Student: The target is a bacterial ParE-like toxin domain-containing protein, with this sequence: MKLVFTEKFKKDYKKLSPAIQRQTDKKLKFFAEKPFHTSFRIKKMQSKVGIYEASINMQYRFLFQIDGSTCILLRIGKHNILEK

The starting nanobody is: QVQLQESGGGLVQAGGSLRLSCAASGRIDSTYEMGWFRKAPGKEREFVAAIVLSDGTTYYADSVKGRFAFSRDNAKNTVYLQMNSLKPEDTAVYYCVAERFPSPSSSSNGFYFYWGQGTQVTVSS

In silico complex, binder last:
């Protein structure tokens, strides 16, 4: 699966500590190989049609949408912050 | 299979300290993170702290930063949560958790998230 990074995602990513950035990089590489793997704990966002949430780790999440064979990465941050 | 055993909970006065321990049995390697969640009555379960076993990185909920410190004993498959400057708001059942990250060589479909049975921490005013 091809990953496309939005400008909002890139800005969110830059705010992460270097350690969380490294975890994100590893997790996104795996996500591209096996999207929807159960370890991501994926769920649909009820308030936003076609948007999904996946886990980076125990605290951090990312939002994405699927457009054909492309995954568009929208946001990354702590669980509660992404819903606001 | 991973089994987790918490210890170190108890009753403490506000401003006091406790150290929680979590011993893991079974195969825990560098593909895991270990962490703590807590559940207080009338509240949803919330993240507290975690440690990445591959490089020792720790991260914390905002409500505990500067007061709680995570550490591990590599030789004993055990992690610790040092809780200082405790507040009544920290009163909860604390659960040890382990999460496995798949590696390129082991993309199995087993369980990736394990929970302990919990240990009660009560902070009196």
């Amino acid at each position: 699966m091809k990953l496309v990074f939005t400008e909002k995602f890139k800005k969110d990513y830059k705010k992460l500590s270097p350690a969380i950035q490294r975890q994100t990089d590893k997790k996104l590489k795996f996500f591209a190989e096996k999207p929807f793997h159960t370890s991501f704990r994926i769920k649909k966002m009820q308030s936003k049609v076609g948007i999904y949430e996946a886990s980076i780790n125990m605290q951090y999440r990312f939002l994405f949408q699927i457009d054909g064979s492309t995954c568009i990465l929208l946001r990354i941050g702590k669980h509660n912050i992404l819903e606001k | 299979q991973v089994q987790l055993q918490e210890s170190g909970g108890g009753l403490v006065q506000a401003g006091g300290s406790l150290r929680l321990s979590c011993a893991a049995s079974g195969r825990i390697d560098s593909t895991y993170e270990m962490g703590w969640f807590r559940k207080a009555p009338g509240k949803e379960r919330e993240f507290v702290a975690a440690i990445v076993l591959s490089d020792g990185t720790t991260y914390y909920a905002d409500s505990v930063k500067g007061r709680f410190a995570f550490s591990r004993d590599n030789a004993k498959n055990t992690v610790y949560l040092q809780m200082n400057s405790l507040k009544p708001e920290d009163t909860a059942v604390y659960y040890c958790v382990a999460e496995r990250f798949p590696s390129p060589s082991s993309s199995s479909n087993g369980f990736y998230f394990y929970w302990g049975q919990g240990t009660q921490v009560t902070v009196s005013s």

Tutor: Every structure and every verdict on binding here comes from computation, not measurement.

Student: Numbering sequentially along each chain, binder Asp55 in CDR2 grazes target Arg22, and Val97 in CDR3 rests against target Met58. Would p.Asp55Glu + p.Val97Tyr be a step backward?

Tutor: Yes, predicted binding worsens sharply, and the starting design remains the current lead. The variant has no reliable pose. Tyrosine may be too bulky beside target Met58, though neither edit is isolated.

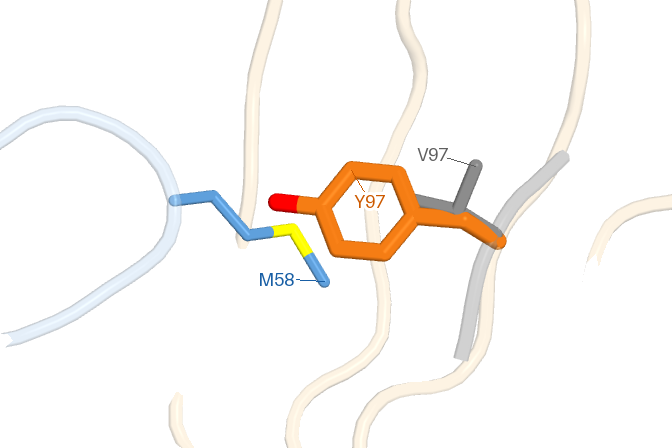
p.Val97Tyr is overlaid on the earlier pose near target Met58, with the old side chain gray, the new one orange and target residues blue. Dashes in these pictures mark polar contacts in a single prediction; the discussion ignores those that don't recur across predictions.

Student: In CDR3, Glu99 forms a salt bridge with target Arg41, while Ser107 lies against target Lys34 and hydrogen-bonds to it. Should p.Glu99Tyr + p.Ser107Phe go into the affinity-maturation round?

Tutor: No; the pair is predicted to undermine binding badly. No convincing complex emerges. Losing the acid facing target Arg41 could be responsible, as could adding two large rings.

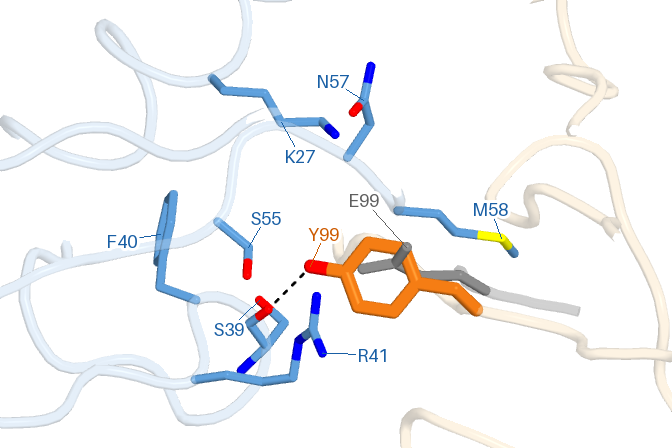
p.Glu99Tyr is shown with target residues including Lys27, Arg41 and Met58.

Student: What is the impact of p.Glu99Gly alone, at that same salt bridge to target Arg41?

Tutor: Predicted binding strength falls steeply, so the edit is dropped. The model cannot place this variant with confidence. Glycine removes the charge and loosens the backbone without adding bulk, which suggests that the acidic side chain itself matters.

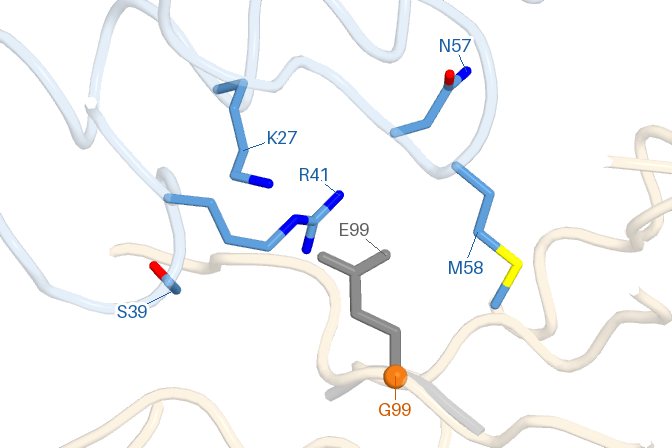
p.Glu99Gly is overlaid on the earlier pose near target Lys27, Ser39 and Arg41.

Student: In CDR2, Thr57 touches target Ala19, and Tyr59 lies against target Ile20, Asn57 and Gln59 while hydrogen-bonding to the backbone of target Met58. Ser107 still meets target Lys34. Would p.Thr57Phe + p.Tyr59Gln + p.Ser107Gln set the binder back?

Tutor: Yes, modelled binding worsens, and the starting design stays. The pose is uncertain. Giving up the broad packing of the tyrosine is one plausible cost, but the three edits cannot be separated.

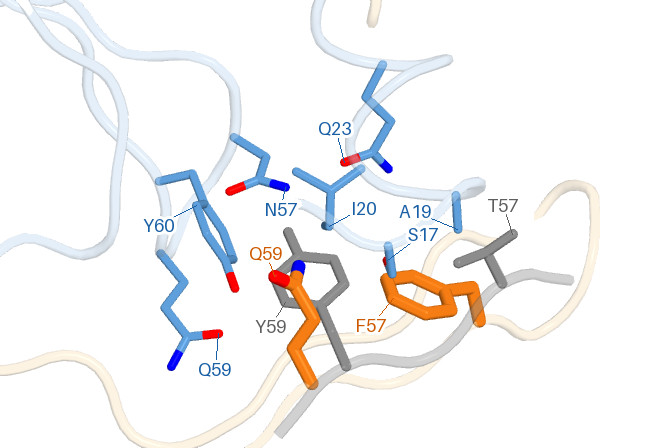
p.Tyr59Gln and p.Thr57Phe are shown with target Ala19, Ile20, Asn57 and Gln59.

Student: Val52 in CDR2 only just reaches target Gln23. Does p.Val52Ile belong in the maturation round?

Tutor: Yes; it is predicted to boost binding, and this variant becomes the current lead. Ile52 now packs against target Gln23. Its extra carbon probably closes a small gap beside the target helix while keeping a branched, nonpolar shape.

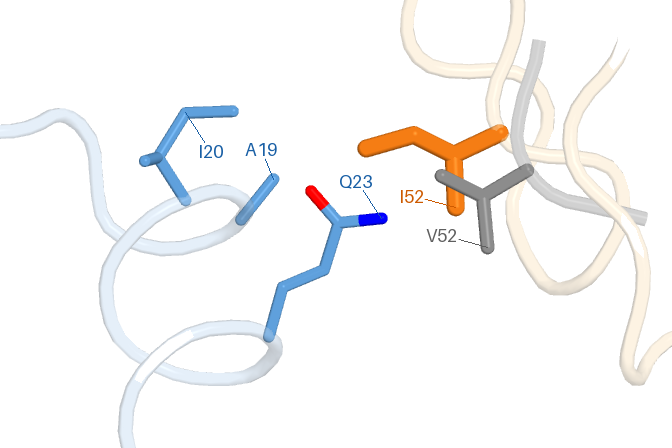
p.Val52Ile is shown with target Ala19, Ile20 and Gln23.

Student: Ser108 in CDR3 hydrogen-bonds through its backbone to target His37. How does p.Ser108Asn affect binding strength?

Tutor: Predicted strength increases, so the edit joins the current lead. Asn108 rests against target His37 and hydrogen-bonds to target Thr38, using its own backbone and also engaging the target's. Binder Pro104 and Ser107 gain backbone hydrogen bonds to target Lys34 and His37, respectively. The amide seems to help seat this whole stretch of loop.

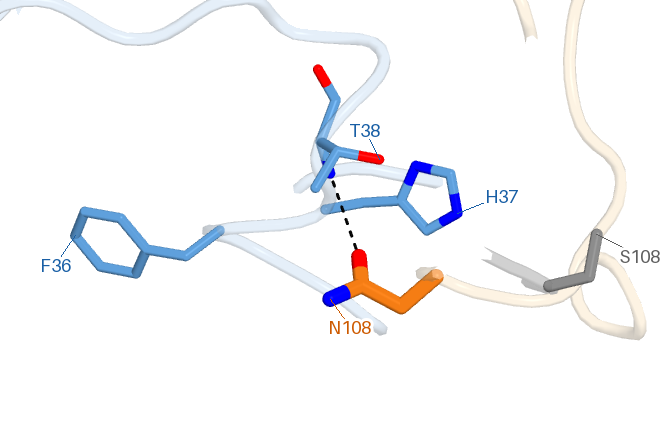
p.Ser108Asn is shown near target Phe36, His37 and Thr38, with the old binder overlaid on the new pose.

Student: In the current lead, Asp55 forms a salt bridge with target Arg22, and Phe113 in CDR3 leans on target Arg41. Would p.Asp55Glu + p.Phe113Met be a step backward?

Tutor: No, a predicted step forward, and both edits are kept. Glu55 retains the salt bridge, Met113 retains the packing, and binder Pro104 gains contact with target Phe30. Longer reach or a more flexible fit may help, but neither edit can claim the credit. The result does suggest that p.Val97Tyr was the trouble in the earlier pairing with p.Asp55Glu.

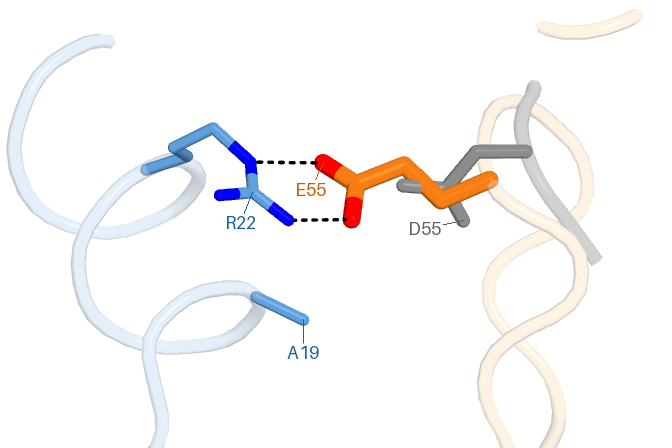
p.Asp55Glu is shown with target Ala19 and Arg22.

Student: Glu33 in CDR1 hydrogen-bonds to target Gln23. Should p.Glu33Val go forward into maturation?

Tutor: No; it is expected to undermine binding severely. There is no trustworthy pose. Valine's side chain cannot accept a hydrogen bond, so it probably leaves the amide of target Gln23 without a partner.

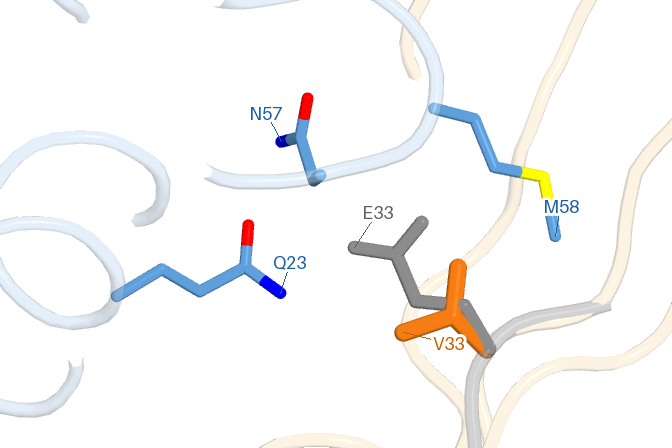
p.Glu33Val is overlaid on the earlier pose near target Gln23, Asn57 and Met58.

Student: Pro102 in CDR3 nestles against target Phe30, His37 and Ser39. What does p.Pro102Ser do to binding?

Tutor: Computed binding strength decreases, so proline stays. Ser102 still touches target Phe30 and now hydrogen-bonds to target Ser39, but it loses target His37. The new bond apparently does not repay the loss of proline's packing and stiffness.

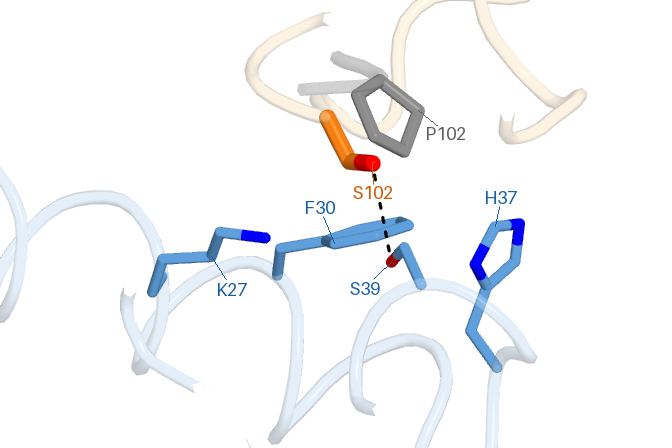
p.Pro102Ser is shown with target Phe30, His37 and Ser39.

Student: Binder Tyr59 covers target Ile20, Asn57 and Gln59, with hydrogen bonds to target Asn57 and the backbone of target Met58. Would p.Tyr59Ala be a setback?

Tutor: Yes, predicted binding worsens greatly, and the edit is left out. Ala59 only brushes target Gln59, and the pose shifts. Binder Glu44, Ala50 and Glu99 find new contacts with target Lys43, Met58 and Lys27, respectively. However, binder Ile52, Thr57 and Asp62 lose target Gln23, Ala19 and Lys78. A methyl group may be too small to hold this part of the interface in place.

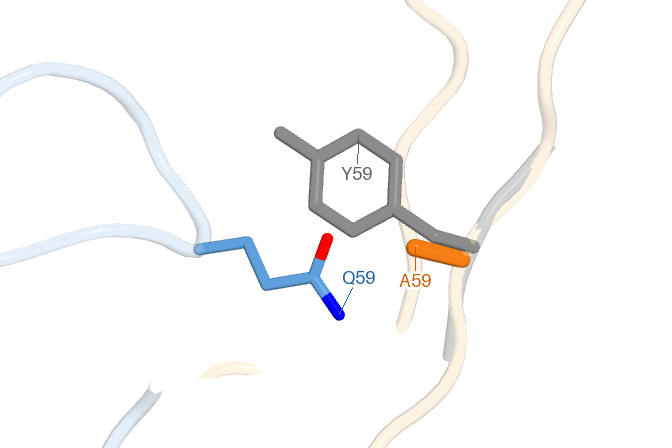
p.Tyr59Ala is shown near target Gln59, with the old binder overlaid on the new pose.

Student: Binder Tyr59 keeps those contacts in the current lead, Glu33 bonds to target Gln23, and Glu99 pairs with target Arg41. Should p.Glu33Asp + p.Tyr59Ile + p.Glu99Asp enter the maturation round?

Tutor: Yes; together they are predicted to boost binding, and all three pass into the current lead. Asp33 keeps the hydrogen bond and Asp99 the salt bridge, while Ile59 only skims target Ile20, Asn57 and Gln59. Binder Glu55 gains packing against target Arg22, and Gly110 gains a backbone hydrogen bond to target Thr38. Binder Phe101 picks up target Phe30 as Pro104 loses it.

Shorter acids may let the binder settle closer, though no edit is isolated. Tyrosine is evidently replaceable in this combination. Isoleucine may supply bulk that alanine lacks, but its faint contacts do not explain the gain.

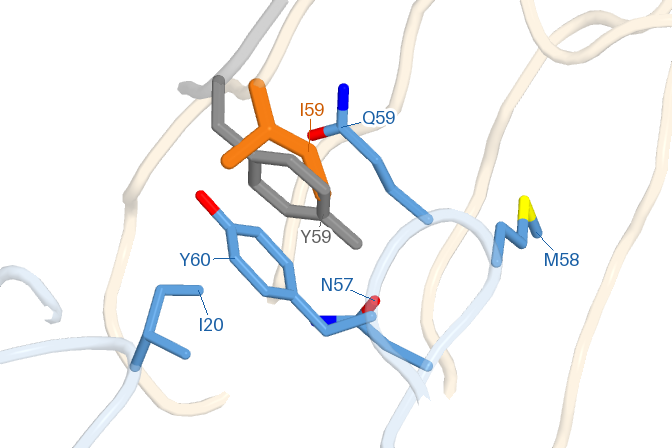
p.Tyr59Ile is shown with target Ile20, Asn57, Met58 and Gln59.

Student: Ala50 in CDR2 grazes target Met58. In CDR3, Ser106 grazes target Lys34 and His37, and the backbone of Ser107 bonds to target His37. What is the impact of p.Ala50Gly + p.Ser106Asn + p.Ser107Lys?

Tutor: Predicted binding strength drops sharply, and none is kept. The model finds no dependable pose. A lysine near target Lys34 could be repelled, or glycine could loosen CDR2, but the cause is unresolved.

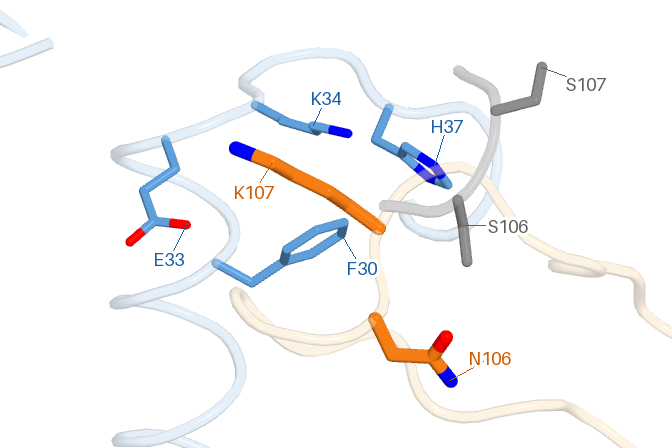
p.Ser107Lys and p.Ser106Asn are overlaid on the earlier pose near target Phe30, Lys34 and His37.

Student: Phe101 in CDR3 lies across target Lys26, Lys27 and Phe30, and Ser106 lightly touches target Lys34 and His37. Would p.Phe101Ser + p.Ser106Asp be a step backward?

Tutor: No, in the predictions it is more like standing still, so the current lead is unchanged. Ser101 hydrogen-bonds to target Lys27, and Asp106 just reaches target Lys34. A polar bond and an added negative charge near these lysines may offset the lost aromatic packing.

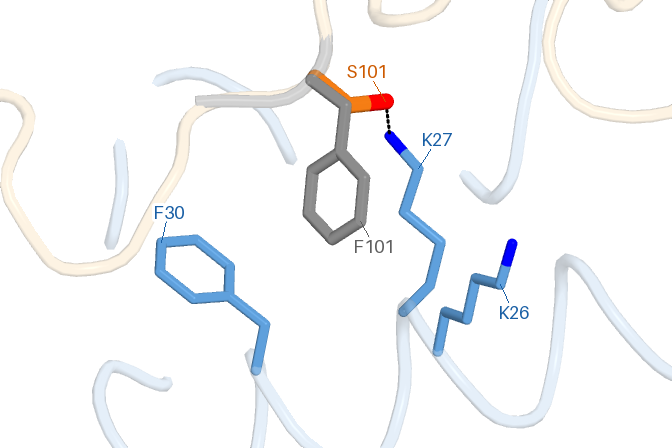
p.Phe101Ser is shown with target Lys26, Lys27 and Phe30.

Student: Tyr112 in CDR3 rests against target His37 and Ser39. Ser106 keeps its light touch on target Lys34 and His37, and Ser107 its backbone bond to target His37. Should p.Ser106Ala + p.Ser107Thr + p.Tyr112Glu go into maturation?

Tutor: No; the set is predicted to undermine binding. None of the new residues holds a lasting target contact. Binder Asn108 also loses its packing against target His37, and both Asn108 and Gly110 lose backbone bonds to target Thr38. The loop seems to come loose, perhaps for want of the tyrosine ring, though either serine edit could contribute.

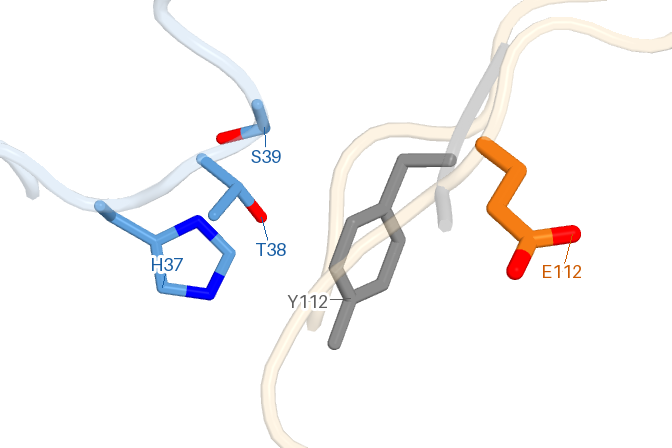
p.Tyr112Glu is shown with target His37, Thr38 and Ser39.

Student: Glu55 touches target Ala19 and Arg22 and forms a salt bridge with the latter, while Ala98 in CDR3 brushes target Met58. How does p.Glu55Tyr + p.Ala98Met affect binding strength?

Tutor: It decreases greatly in the predictions, so the current lead stands. No credible pose results. Tyrosine cannot preserve the salt bridge, and methionine may crowd the base of CDR3; either could account for it.

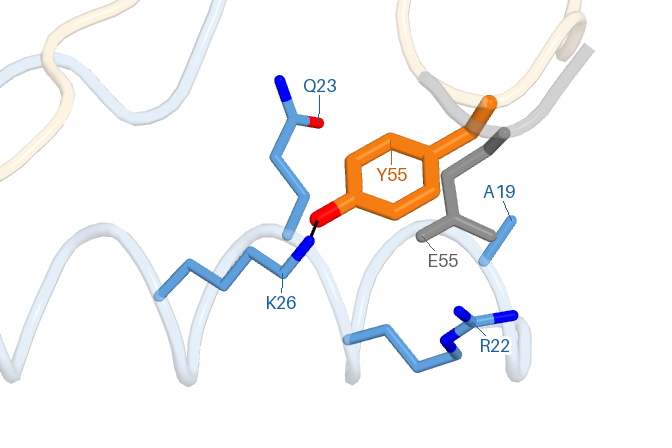
p.Glu55Tyr is shown with target Ala19, Arg22, Gln23 and Lys26.

Student: Val97 still sits against target Met58. Would p.Val97Ala set the binder back?

Tutor: Yes, modelled binding worsens sharply, and valine stays. The complex can no longer be placed reliably. Alanine probably leaves a hollow where tyrosine may have overfilled the space, pointing to a tight size requirement.

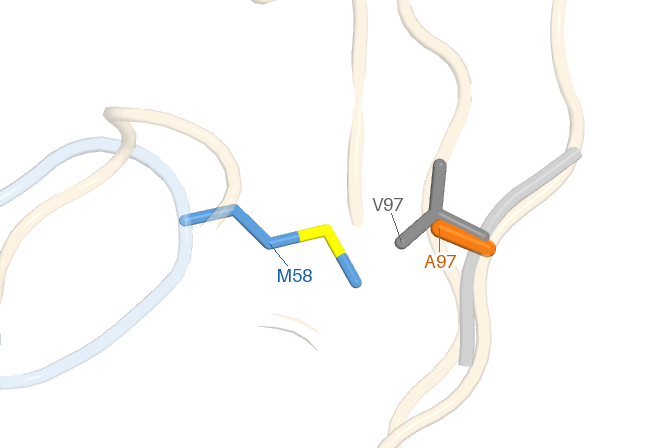
p.Val97Ala is overlaid on the earlier pose near target Met58.

Student: Which design comes out best overall?

Tutor: The one carrying p.Glu33Asp + p.Val52Ile + p.Asp55Glu + p.Tyr59Ile + p.Glu99Asp + p.Ser108Asn + p.Phe113Met. It has a confidently modelled interface and far better predicted binding than the start. Its sequence is: QVQLQESGGGLVQAGGSLRLSCAASGRIDSTYDMGWFRKAPGKEREFVAAIILSEGTTIYADSVKGRFAFSRDNAKNTVYLQMNSLKPEDTAVYYCVADRFPSPSSSNNGFYMYWGQGTQVTVSS

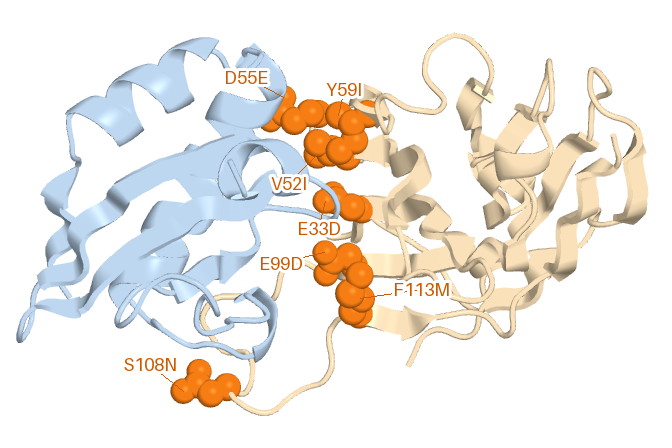
The whole final complex is shown with the target pale blue, the binder pale orange and side chains that differ from the start as orange spheres.

Student: What does this target want from a binder?

Tutor: The predictions favor acids at binder positions 99 and 55, facing target Arg41 and Arg22, and a hydrogen-bond acceptor at 33 for target Gln23, with Ile52 packed alongside. Target Met58 takes a nonpolar surround of binder Val97 and framework Phe37 and Phe47. In CDR3, the predictions favor Pro102, Asn108 and probably Tyr112 along target His37 to Ser39, supported by backbone hydrogen bonds. There seems to be more freedom at binder positions 101 and 113, and position 59 accepts tyrosine or isoleucine, at least alongside the accompanying edits.

They argue against removing those acids, resizing Val97, shrinking position 59 to alanine or trading Pro102 for serine. Replacing Ser107 also deserves caution, although it is only tested together with other edits. Overall, they favor modest changes of length and shape that preserve the polar partnerships.